A minibinder against a PDZ domain-containing protein

The binder covered a surface of short strands, loops and a small helical stretch on its target, a PDZ domain-containing protein from Rhabditomorpha. Nothing was measured in the lab: every structure and outcome here was computed.

Target sequence: MERVTVRMARSDRRTPWGFGVTEAPDGAVLIVNVIGGSLADRAGLRNGDVVDKLEDLDNLDINAVDRLLVTAHEKIELIVTRFVLTGNGKKWQKLPRKP

Starting binder, 80 residues: SEIVEVEMDLDEMERLMDVASREQAQELMRYYGAFLRAAARAEAAGEKPRKRRAVRVKKEAAERFLELLREGRERERQQQ

At the start, the binder's second helix lay across target P25, D26 and F83, its first helix touched target W92, and its second strand ran past target E23 and P25. Each trial mutated the running best, initially this design. Mutations always refer to the binder.

Trial 1. A40V+V57W was predicted to weaken binding greatly. A40, on the second helix, had rested on target M1, and V57, on the second strand, on target P25. Both side chains grew, which may have crowded the interface, but no reliable pose emerged to implicate either.

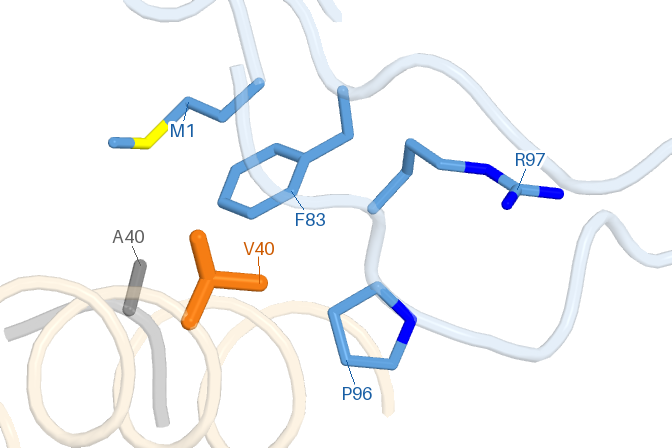
A40V overlaid on the earlier pose near target M1 and F83, with the old side chain gray, the new one orange and target residues blue, as in every close-up. The close-ups each come from a single predicted structure, whose polar contacts are dashed; the text follows the consensus of the predictions, so the two can differ.

Trial 2. As a result of E14D+A25E+M29F+Y32W, predicted affinity fell. D14 gained a hydrogen bond to target W92, and W32 packed against the same residue. F29 left it for target L95 and P96, while E25 made no lasting contact. The binder shifted, and its K58 lost a backbone hydrogen bond to target P25. The added aromatic bulk may have displaced the binder more than it secured it.

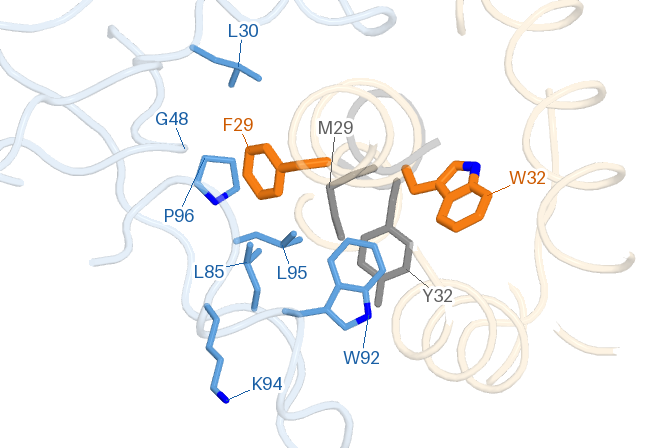
M29F+Y32W beside target W92, L95 and P96.

Trial 3. E14N+D18E+Y31E+A34P likely made a far looser binder, according to the prediction. Positions 14 and 18 had made little contact, but Y31 had packed on target P25 and A34 on target D26. No dependable pose remained. Plausibly, proline disrupted the second helix, or glutamate suited the nonpolar P25 ring poorly.

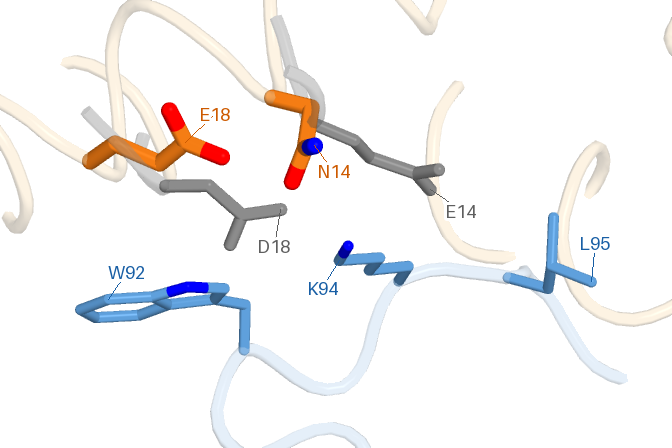
E14N+D18E overlaid on the earlier pose near target W92, K94 and L95.

Trial 4. Checked in silico, M17Q+A34R+E43V looked like a large downgrade. M17 had lain against target W92 and A34 against target D26, while E43 had no steady partner. Arginine near an aspartate seems attractive, but it may not have fitted where alanine sat. The complex was too uncertain to separate that from the loss of methionine.

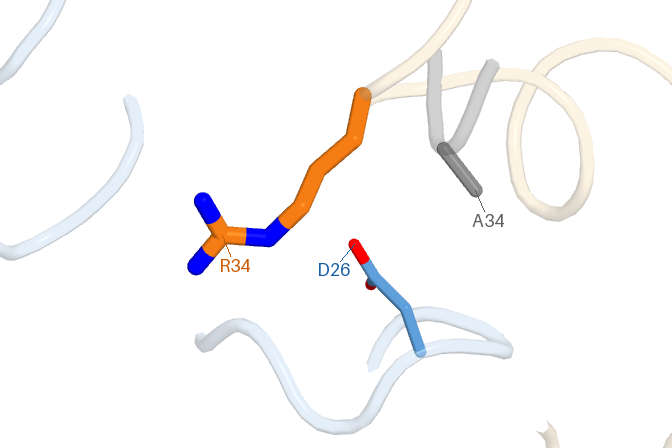
A34R overlaid on the earlier pose beside target D26.

Trial 5. L10I+R37Q was predicted to weaken binding sharply, leaving no credible pose. L10 had no steady target contact. R37, on the second helix, had formed a salt bridge with target D26 while packing on target A28, V50 and F83. Glutamine is shorter and neutral, so it was the likelier cause.

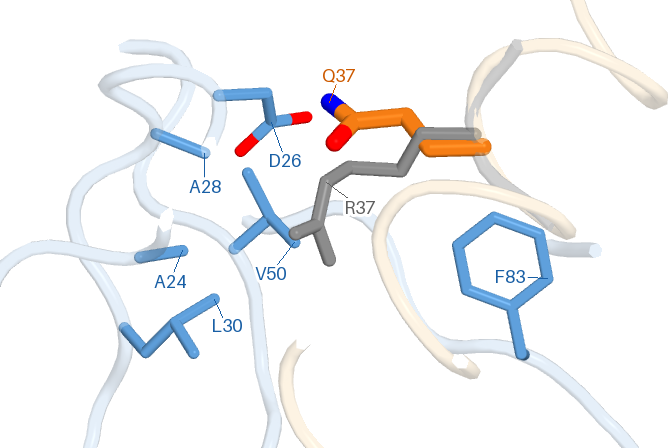
R37Q overlaid on the earlier pose among target D26, A28, V50 and F83.

Trial 6. With D18A+A25P+L36H, modelled affinity was lost. Position 18 gave up its faint touch on target W92, the new proline made no steady contact, and position 36 moved from target F83 to L85. As the binder shifted, its K58 lost both a salt bridge to target E23 and its backbone bond to target P25, and its A61 left P25. That loosened edge may explain the decline.

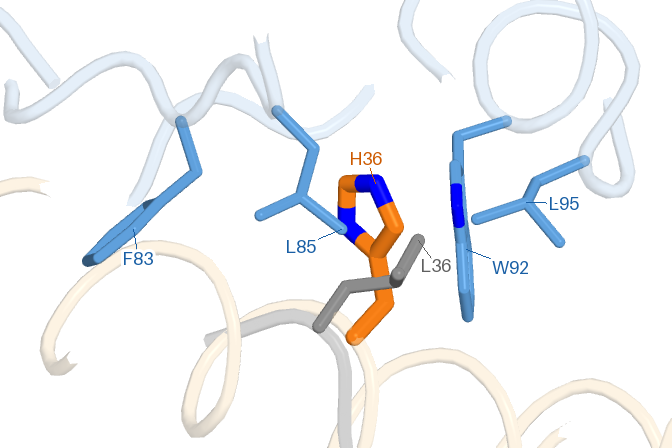
L36H near target F83 and L85, with the old binder overlaid on the new pose.

Trial 7. L10M+R37M was expected to make a much looser binder. Methionine could supply some of the nonpolar length that R37 had laid against the target, but no charge for target D26. No trustworthy pose formed, again suggesting that the salt bridge mattered, although position 10 had changed too.

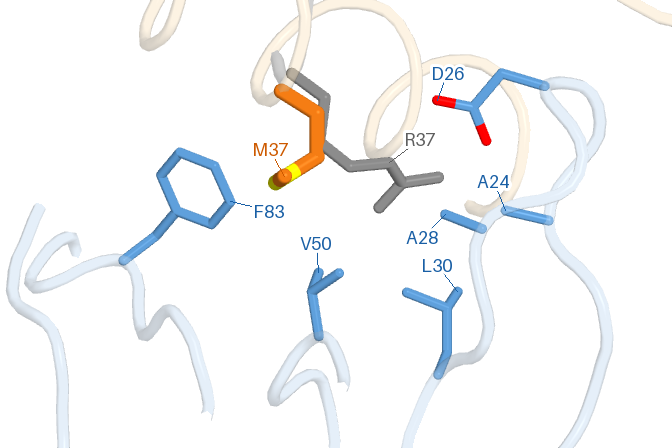
R37M among target D26, A28, V50 and F83.

Trial 8. In silico, A20D+R30L+Y31F+G33M looked like an upgrade, and it became the running best. In a shifted pose, binder L30 kept target P25 and added P96, F31 stayed on P25, and M33 grazed target G48, F83 and L95. D20, in a loop, had no steady partner. Extra nonpolar contact or replacing a flexible glycine in the helix may have helped, but no mutation was isolated.

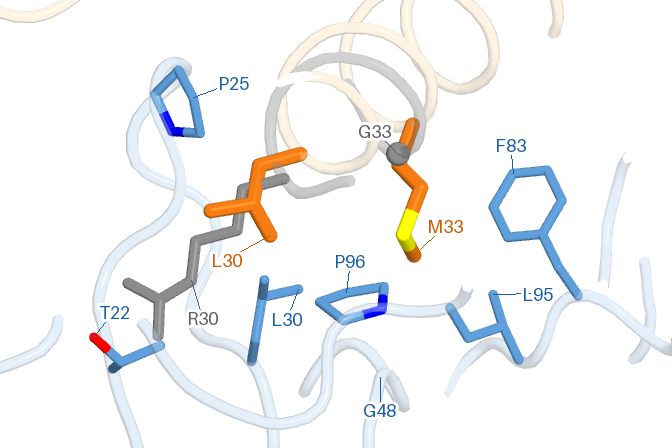
R30L+G33M near target P25, G48, F83, L95 and P96.

Trial 9. A25Q+K58L weakened predicted binding severely. Position 25 had no steady contact, whereas K58 had packed on and formed a salt bridge with target E23, with its backbone bonded to target P25. Leucine could keep a backbone bond but not the charge pair, a possible reason why no pose held.

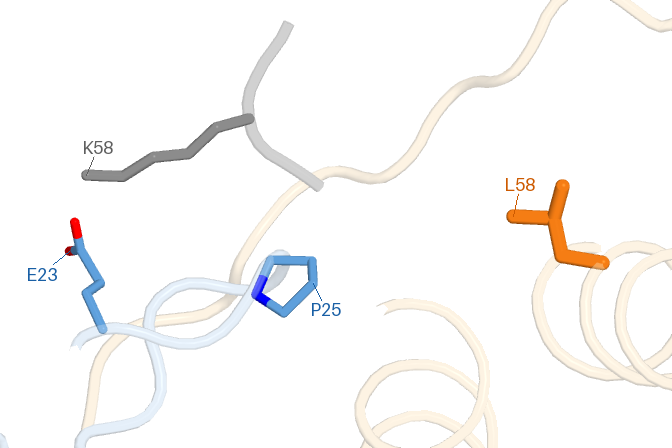
K58L overlaid on the earlier pose beside target E23 and P25.

Trial 10. As a result of A25E+R56L+K58I+A61V, much of the predicted affinity was lost. R56 had only brushed target D26, K58 had paired with target E23, and A61, on the third helix, had touched target P25. Removing positive charge beside this acidic stretch probably hurt, though no reliable pose was available to confirm it.

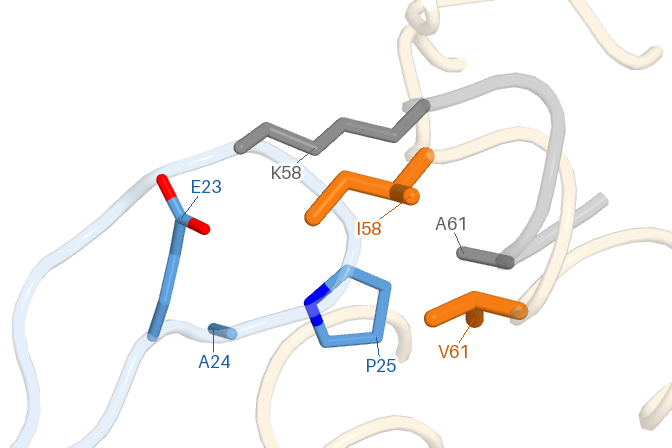
K58I+A61V overlaid on the earlier pose near target E23, A24 and P25.

Trial 11. L30R+L36Q was expected to make a tighter binder and became the running best. The restored R30 gave up target P96, kept P25 and hydrogen-bonded to the backbone of target E23. Position 36 moved from target F83 to L85, as it had in trial 6, so that move alone did not decide the outcome. In the shifted pose, binder Y32 reached target G89 and binder R41 reached target M1, while R37 left target V50. The wider footprint may have helped.

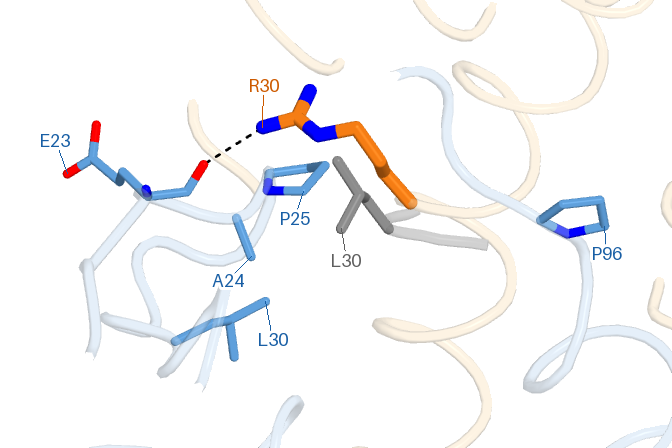
L30R near target E23, P25 and P96.

Trial 12. The computed check of R30M+A61R suggested a downgrade. M30 packed on target A24, P25 and L30 but could not keep the hydrogen bond to target E23, and R61 stayed on P25. Binder Q36 gained a hydrogen bond to target T86, while R41 left target M1 and K58 lost its backbone bond. The gains apparently did not offset the losses, with neither mutation clearly responsible.

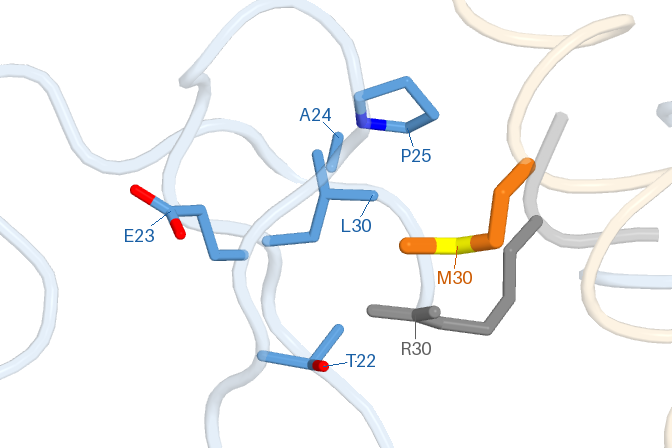
R30M beside target E23, A24, P25 and L30.

Trial 13. D18A+Q26I+F31T+R37K was predicted to weaken binding greatly. Binder D18 had packed on target W92, Q26 had skimmed target P96, and F31 had covered target P25. Lysine preserved the charge at position 37 but not arginine's flat tip, and threonine removed the ring at 31. Either could have mattered, and no convincing pose distinguished them.

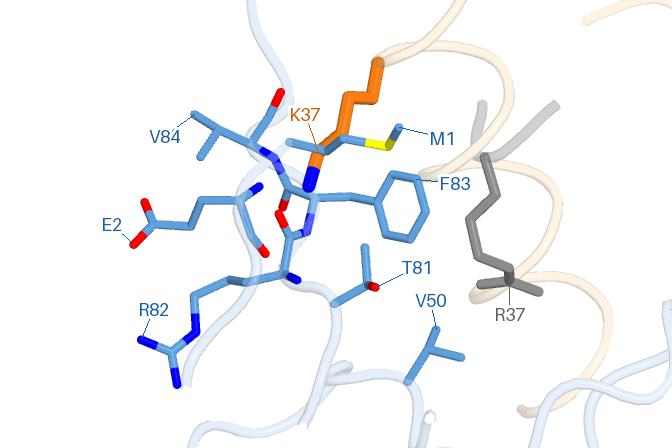
R37K overlaid on the earlier pose near target M1, V50 and F83.

Trial 14. Through F31Y+M33N+V57F, predicted affinity was gained, giving a new running best. Y31 held target P25 and N33 held target L85, like their predecessors. F57 extended the contact on P25 to target D26, and binder R22 gained target L95. Binder Y32 left target G89, and K58 lost its backbone bond, which was evidently dispensable. Aromatic rings pack well on proline, so F57 is a plausible contributor, though it was not tested alone.

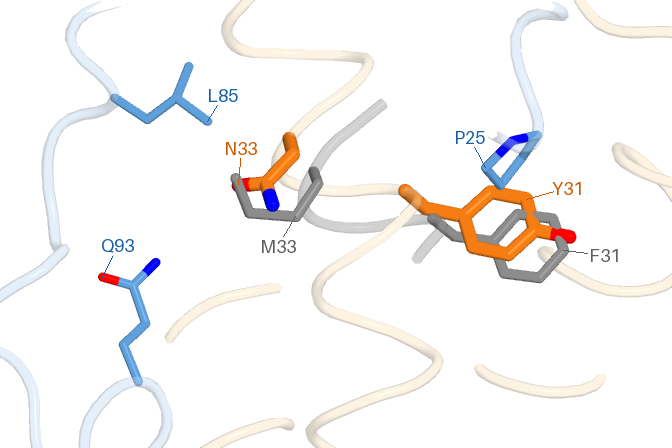
M33N+F31Y near target P25, L85 and Q93.

Trial 15. R22A+R37K was modelled as a far looser binder. A22 lost the packing on target L95 and P96. K37 kept the salt bridge to target D26 but left F83. As the pose shifted, binder Q36 gained F83, but N33 left target L85, A40 left F83 and R41 left target M1. Charge alone seemed insufficient at position 37, although R22A may have shared the blame.

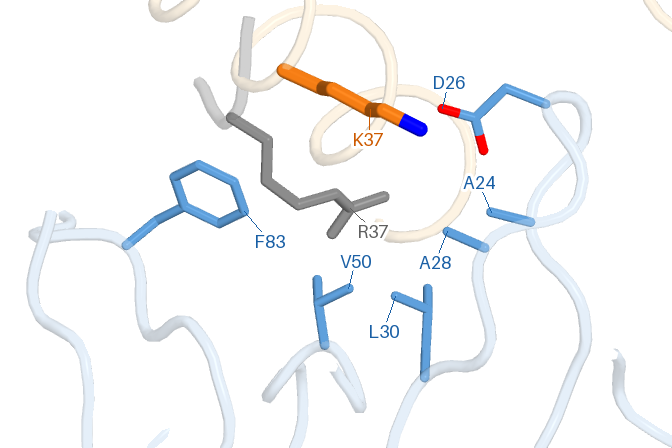
R37K among target D26, A28, V50 and F83.

Trial 16. Checked in silico, M17Y+D18L+R41T+F57M looked like a downgrade. Y17 kept target W92 and added packing and a backbone hydrogen bond with target R97, while position 18 moved from target K91 to L95. T41 only grazed target M1 and F83, as M57 did P25 and D26. The binder shifted, with R22 leaving target L95 and N33 leaving target L85. Thinner packing at 41 and 57 may have outweighed the new contacts.

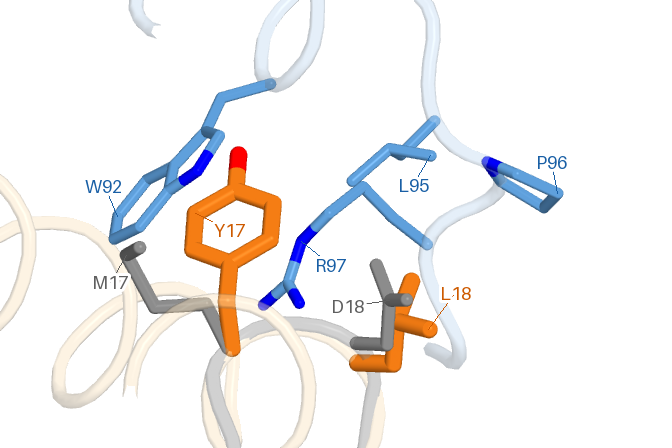
M17Y+D18L near target W92, L95 and R97, with the old binder overlaid on the new pose.

Trial 17. R30N+A61Q left predicted binding about unchanged and was not carried forward. Both new side chains still packed on target P25, though N30 lacked the hydrogen bond to target E23. In a shifted pose, binder A44 gained target M1 and R22 left target L95. The E23 bond thus appeared optional, making it an unlikely sole explanation for trial 12.

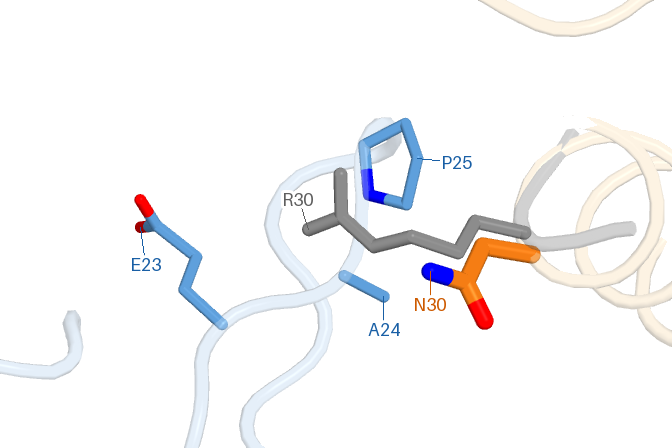
R30N beside target E23, A24 and P25.

Trial 18. As a result of R22N+R37E, predicted affinity dropped steeply, with no reliable pose. R22 had packed on target L95 and P96, and R37 had engaged target D26 and F83. Glutamate replaced a salt-bridge partner with a like charge, so repulsion from D26 was a likely contributor.

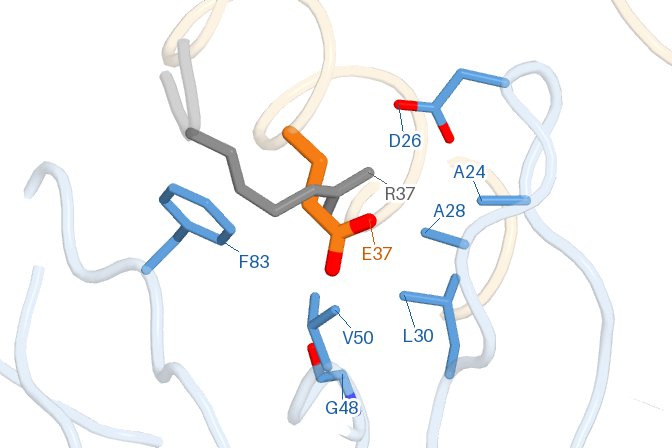
R37E near target D26, V50 and F83.

The best design overall came from trial 14, building on trials 8 and 11. After the reversions at positions 30 and 31, it differed from the start by A20D+G33N+L36Q+V57F. It was predicted to bind far better than the start, with a confidently modelled interface.

Final binder: SEIVEVEMDLDEMERLMDVDSREQAQELMRYYNAFQRAAARAEAAGEKPRKRRAVRFKKEAAERFLELLREGRERERQQQ

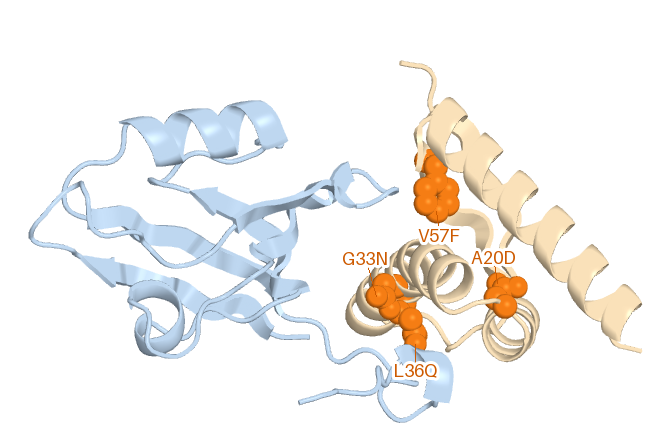
The whole final complex, with the target pale blue, the binder pale orange and side chains that differ from the start as orange spheres.

Above all, the predictions favored arginine at binder position 37, pairing with target D26 while packing on F83. Every trial that replaced it, with glutamine, methionine, lysine or glutamate, fared far worse, though each carried other mutations. Target P25 was best covered by an aromatic at 31 and phenylalanine at 57, with positions 30 and 61 alongside and tolerant of some polar replacements. Alanine at 34 and 40 suited the close approaches to target D26 and F83, and a long arginine at 41 reached target M1 and F83.

Along target L85 and T86, the favored design used polar side chains: N33 and Q36 packed on L85, and Q36 and Y32 hydrogen-bonded to T86. Binder E14, M17 and Y32 surrounded target W92, with E14 also forming a salt bridge to target K90, while binder R22 lay on target L95 and P96.

The predictions argued against replacing R37, introducing proline into the second helix, enlarging 34 or 40, and removing the ring at 31. They also disfavored aliphatic replacements for K58, although it made no steady contact in the final complex. All of these cautions rest on mutations made in combination.